Substitutions in an antibody Fv against a RelE/ParE family toxin

The target was a bacterial type II toxin-antitoxin toxin of the RelE/ParE family, possibly one domain of it. The site spanned an N-terminal strand, neighbouring helices and nearby loops.

Target: MSYRAEYTPLFGSNLIRYAGLRGRIFRRVKRVLENPYHNTERLGHEPGQANLRGCRSARIDRNFRLVFVICEECRAVPECEYCFCEGLPDQTVVFLTVGTHERAYALRESEAEYDQ

Starting Fv: VH: EVKLEESGGGLVQPGGSMKLSCVASRFVLELYAMNWVRQSPEKGLEWVAQISTESYNYATHYAESVKGRFTISRDDSKSSVYLQMNNLRAEDTGIYYCTGFDFDNWGQGTLVTVSA VL: DIVMTQAAPSVPVTPGESVSISCRSSKSLLRHKGKNGLYWFLQRPGQSPQLLIYRAKFRDSGVPDRFSGSGSGTAFTLRISRVEAEDVGVYYCMQKLSLSYTFGAGTKLELK

All structures and binding outcomes here came from computation, not experiment. Numbering runs sequentially along each chain, without an antibody scheme.

Initially, heavy-chain Val28, Glu30, Leu31 and Tyr32 in CDR-H1 covered a largely hydrophobic patch including target Tyr7, Phe11, Leu15, Ile16 and Phe26. Heavy-chain Ser55 and Tyr56 in CDR-H2 met the strand at target Arg4 to Glu6. Each design was made from the template, meaning the best design so far.

The first design changed light-chain His32 to Ser, Lys35 to Arg and Tyr54 to Asp, and was predicted to outperform the starting Fv. In CDR-L1, Ser32 still lay against target Glu86, while Arg35, like the lysine, only grazed the target. Framework position 54 lost its faint contacts. Elsewhere, heavy-chain Phe101 gained packing with target Tyr114 and Gln116, and light-chain Tyr39 hydrogen-bonded to target Asp115. A better seated target tail may explain the gain, though no substitution was isolated. This became the template.

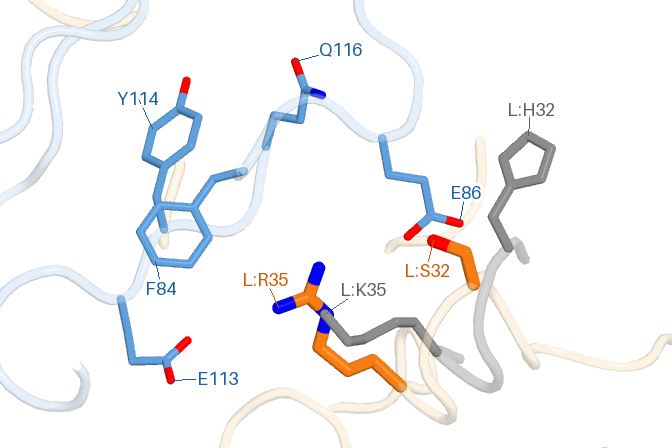
Light-chain Lys35 to Arg and His32 to Ser near target Phe84, Glu86 and Glu113, with old side chains gray, new ones orange and target residues blue. Here and below, any dashes link polar atoms that lie close in one sampled model; the discussion ignores those that don't recur across predictions.

Benchmarked against the template, heavy-chain Glu30 to Ile with Tyr32 to Leu ranked far lower for predicted binding. No reliable pose emerged. Glu30 had formed a salt bridge with target Arg22 and touched Phe26, while Tyr32 had hydrogen-bonded to the backbone of target Thr8 and Gly12. Neither aliphatic replacement could supply those polar interactions.

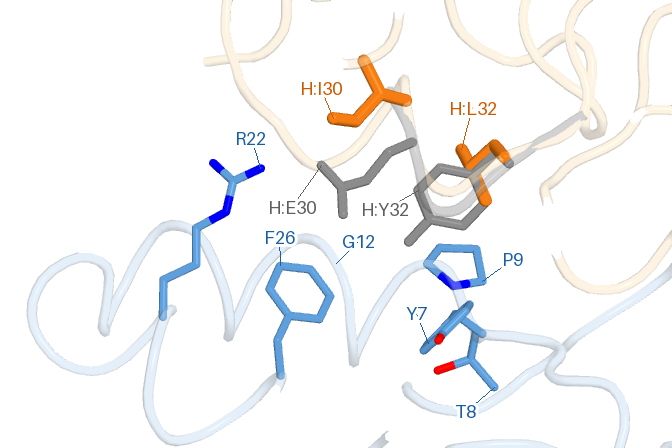
Heavy-chain Tyr32 to Leu and Glu30 to Ile, overlaid on the earlier pose near target Thr8, Gly12, Arg22 and Phe26.

Heavy-chain Val28 to Pro with Asp102 to Gly was a large predicted regression, again without a dependable pose. Val28 had rested on target Leu15 and Ile16, whereas Asp102 in CDR-H3 only brushed Pro9. Proline restricts a backbone and glycine loosens it, so either loop might have changed shape.

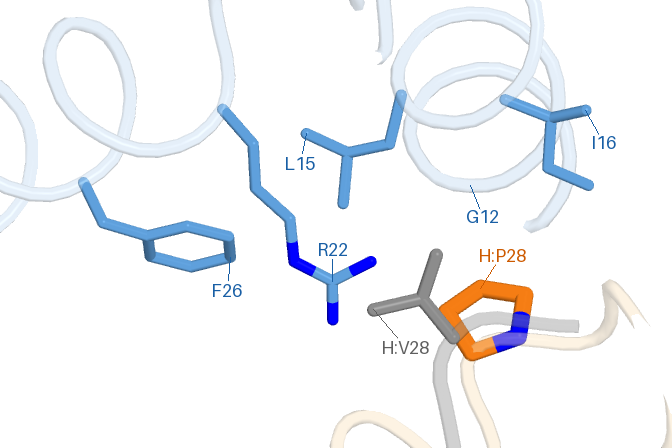
Heavy-chain Val28 to Pro beside target Leu15 and Ile16.

With heavy-chain Phe101 to Pro and light-chain Arg31 to Gly, the modelled interface was likely as good as the template's. Phe101's packing on target Tyr114 and Gln116 disappeared, as did Arg31's salt bridge to Asp115 and several other light-chain contacts. Light-chain Lys33 gained a backbone hydrogen bond to target Glu86, but that hardly explained the tie. The template stayed.

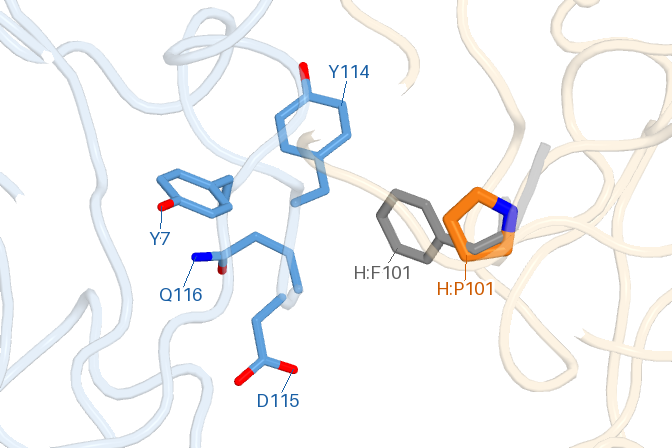
Heavy-chain Phe101 to Pro near target Tyr114, Asp115 and Gln116.

Heavy-chain Tyr32 to Phe with light-chain Tyr101 to Trp seemed to hurt predicted binding. Phe32 packed against target Tyr7 and Thr8 but, lacking the hydroxyl, lost both backbone hydrogen bonds. Heavy-chain Glu30 and Phe101 also lost packing, although light-chain Arg35 gained contacts. Light-chain position 101 had no stable contact either way, making the hydroxyl the likelier cause.

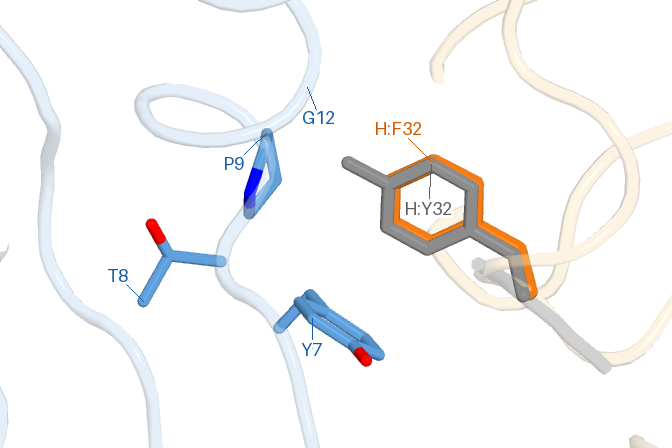
Heavy-chain Tyr32 to Phe beside target Tyr7, Thr8 and Gly12.

Against the target, heavy-chain Tyr56 to Arg with light-chain Lys33 to Phe was predicted to perform far worse than the template. The pose became uncertain. Tyr56 had lain across target Arg4 and Glu6, hydrogen-bonding to the latter, while Lys33 only skimmed Cys80 and Cys83. Losing the ring and placing a positive charge near Arg4 could both have hurt, as could the light-chain change.

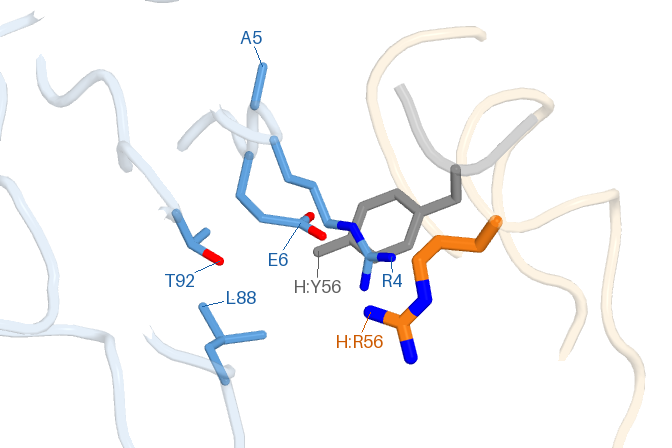
Heavy-chain Tyr56 to Arg near target Arg4 and Glu6.

Heavy-chain Asp104 to Ile ranked above the template for predicted binding. Neither residue at this CDR-H3 position steadily touched the target, and heavy-chain Phe101 lost its contact with target Gln116. The contacts did not explain the gain, which may have come through loop conformation. Ile104 joined the template.

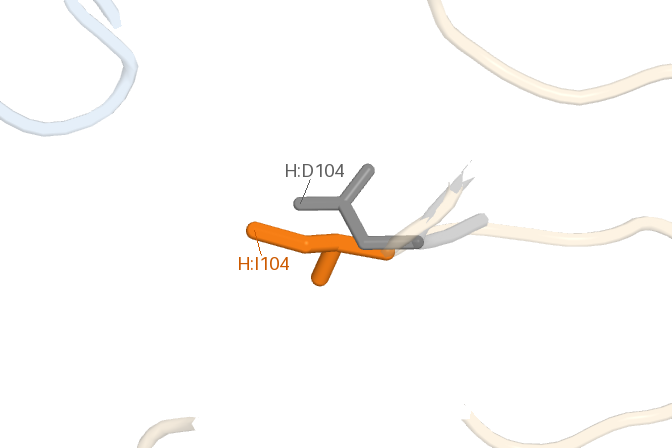
Heavy-chain Asp104 to Ile, with no target residue close enough to draw.

Heavy-chain Val28 to Pro with Asn57 to Asp was a large computed step backward. Pro28 touched target Gly12 and Ile16 but not Leu15, and heavy-chain Leu31 also lost Leu15. Asp57 made no lasting contact. Heavy-chain Glu30 gained a salt bridge to target Arg22 and Ser55 a hydrogen bond to Arg4, but these apparently could not offset the disturbed hydrophobic packing.

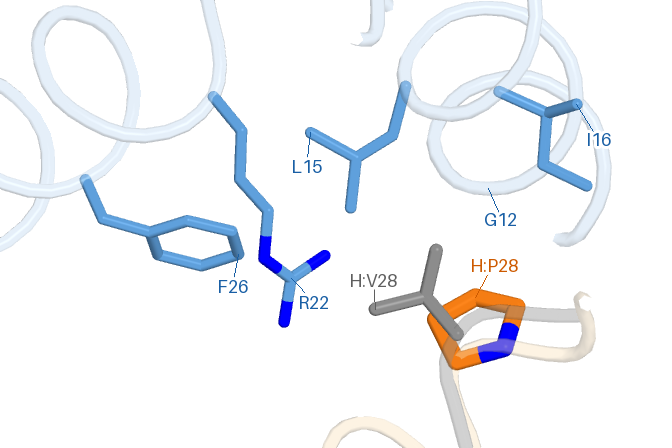
Heavy-chain Val28 to Pro near target Gly12, Leu15 and Ile16.

For heavy-chain Arg26 to Leu, the modelled interface was likely equal to the template's. Both side chains merely grazed target Ile16, suggesting that charge mattered little at this edge of CDR-H1. Arg26 stayed.

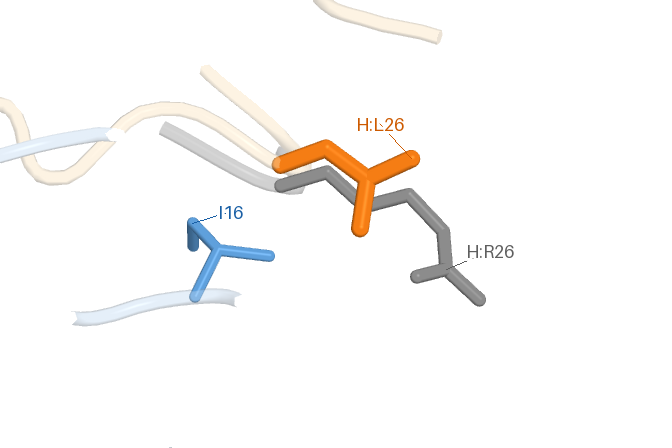
Heavy-chain Arg26 to Leu near target Ile16.

Heavy-chain Tyr32 to Leu with light-chain Ser32 to Lys appeared to damage predicted binding severely. No trustworthy pose remained. Leucine removed the tyrosine's ring and hydroxyl, while lysine replaced a small serine that by now hydrogen-bonded to target Glu86 through both backbone and side chain. Every design replacing heavy-chain Tyr32 had fared worse, though each carried a second substitution.

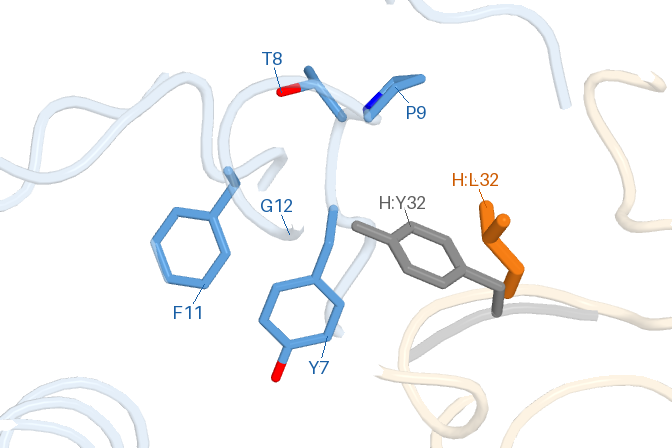
Heavy-chain Tyr32 to Leu, overlaid on the earlier pose near target Tyr7, Thr8 and Gly12.

The heavy-chain Tyr56 to Phe form was predicted to perform on a par with the template. It lost the hydrogen bond to target Glu6, but still covered Arg4 and Glu6 and also reached Pro89. Together with the arginine design, this suggested that the ring mattered more than the hydroxyl. Tyr56 was retained.

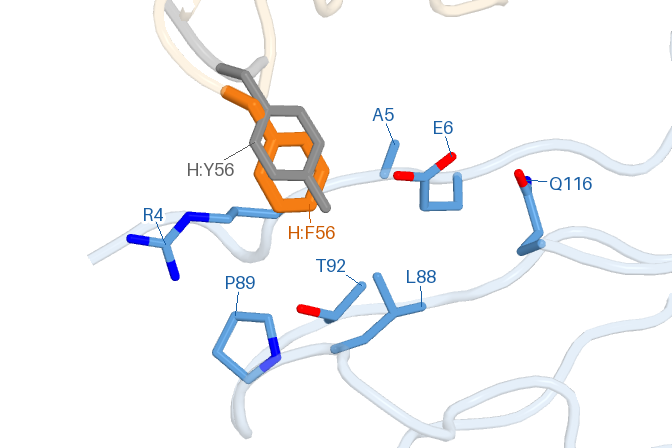
Heavy-chain Tyr56 to Phe beside target Arg4, Glu6 and Pro89.

Compared with the template, heavy-chain Asn57 to Asp with light-chain Asp54 to Asn ranked higher for predicted binding. Asp57 just reached target Arg4, and heavy-chain Ser55 gained a backbone hydrogen bond to that residue. Asn54 made no steady contact, but removed a negative charge near the target's acidic tail. Either charge change could have helped, and both entered the template. The result also pointed to Pro28 as the liability in the earlier Asp57 design.

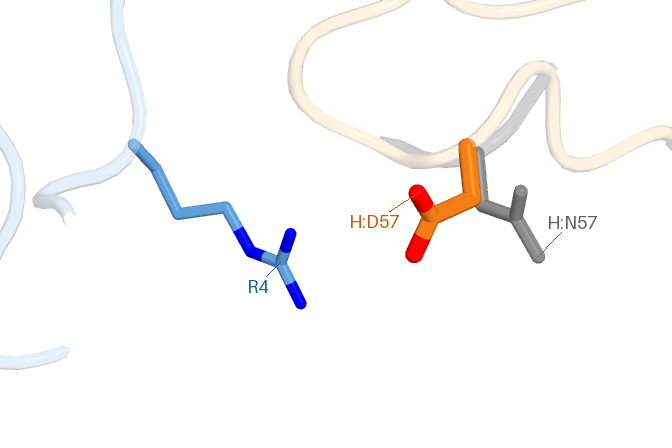
Heavy-chain Asn57 to Asp near target Arg4.

Light-chain Asn54 to Lys brought no real predicted change. Lysine made a salt bridge to target Glu113 that asparagine lacked, and light-chain Arg55 gained packing there too. Exposed ion pairs often barely repay the cost of shedding water, which may have applied here. Asn54 stayed.

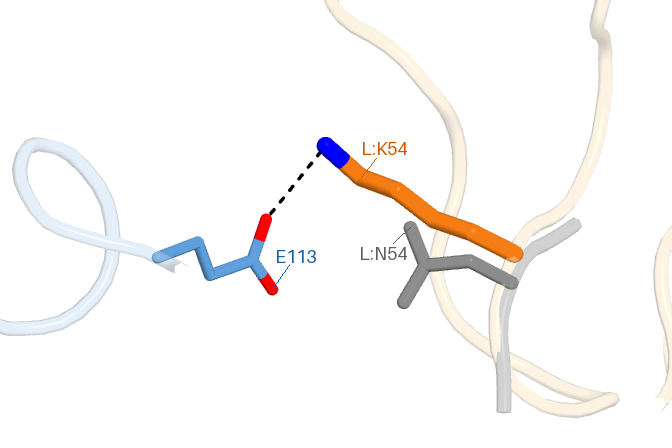
Light-chain Asn54 to Lys beside target Glu113.

With heavy-chain Glu30 to Phe and light-chain Arg31 to Glu, the computed interface was likely worse than the template's. Phe30 kept the contact with target Phe26. Arg31 had formed salt bridges with target Glu86 and Asp115, whereas Glu31 put like charge beside Glu86. Light-chain Tyr39, Arg55 and Lys96 all lost Asp115. Since glycine at 31 had been tolerated in an earlier pair, repulsion was a likelier cause than simply losing arginine, although Phe30 may have contributed.

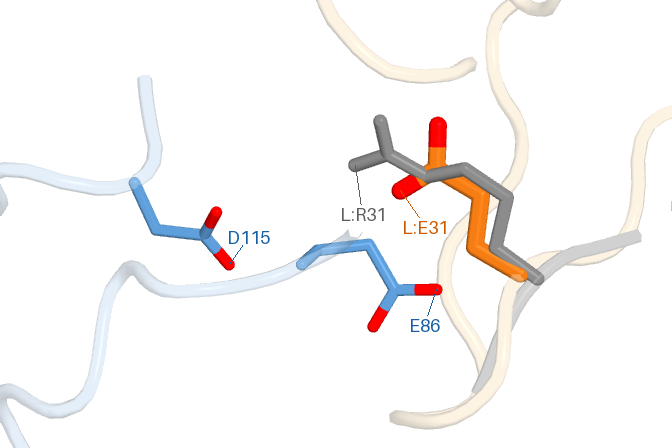
Light-chain Arg31 to Glu near target Glu86 and Asp115.

Heavy-chain Phe27 to Met seemed not to matter for predicted binding. Both hydrophobic residues made only glancing contact with target Ile16, so little was at stake. Phe27 stayed.

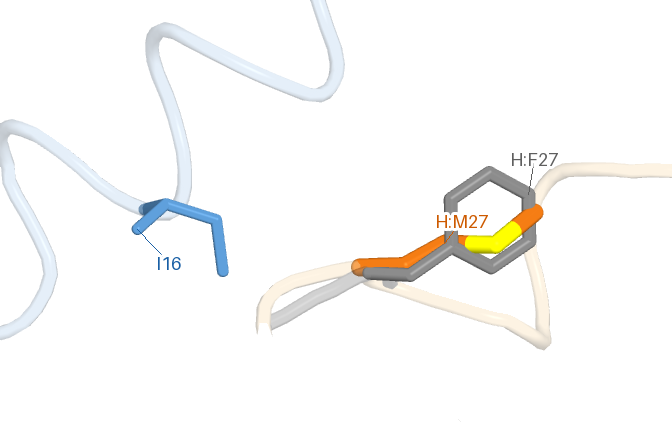
Heavy-chain Phe27 to Met near target Ile16.

Light-chain Asp60 to Ala was predicted to perform about as well as the template. Neither residue at this CDR-L2 position held a target contact, and the substitution was not kept.

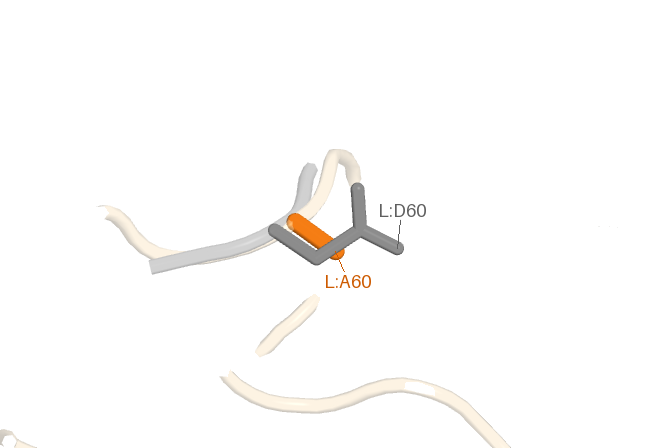
Light-chain Asp60 to Ala, with no target residue close enough to draw.

The best design overall carried heavy-chain Asp57 and Ile104 and light-chain Ser32, Arg35 and Asn54. It was predicted to bind far better than the starting Fv, with a confidently modelled interface.

Final Fv: VH: EVKLEESGGGLVQPGGSMKLSCVASRFVLELYAMNWVRQSPEKGLEWVAQISTESYDYATHYAESVKGRFTISRDDSKSSVYLQMNNLRAEDTGIYYCTGFDFINWGQGTLVTVSA VL: DIVMTQAAPSVPVTPGESVSISCRSSKSLLRSKGRNGLYWFLQRPGQSPQLLINRAKFRDSGVPDRFSGSGSGTAFTLRISRVEAEDVGVYYCMQKLSLSYTFGAGTKLELK

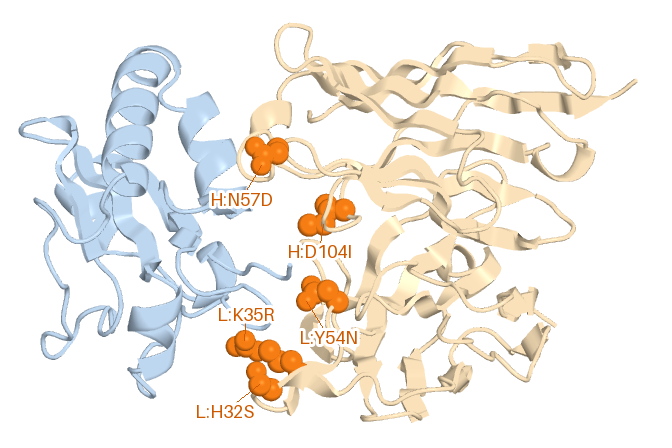
The final complex, with the target pale blue, the binder pale orange and side chains differing from the start as orange spheres.

The predictions favored keeping the heavy-chain core: Val28 and Leu31 on the target's hydrophobic patch, Tyr32 with its hydroxyl toward the backbone of target Thr8 and Gly12, Ser55 along the strand, and an aromatic ring at 56. Ile104 was the only substitution shown to help alone, apparently indirectly. On the light chain, they favored polar or positive groups facing target Glu86, Glu113 and Asp115, supplied by Arg31, Ser32, Tyr39, Arg55 and Lys96, although an extra salt bridge added nothing. They disfavored proline at heavy-chain 28, replacing heavy-chain Tyr32, arginine at heavy-chain 56 and negative charge at light-chain 31, with the caution that each was tested only alongside another substitution.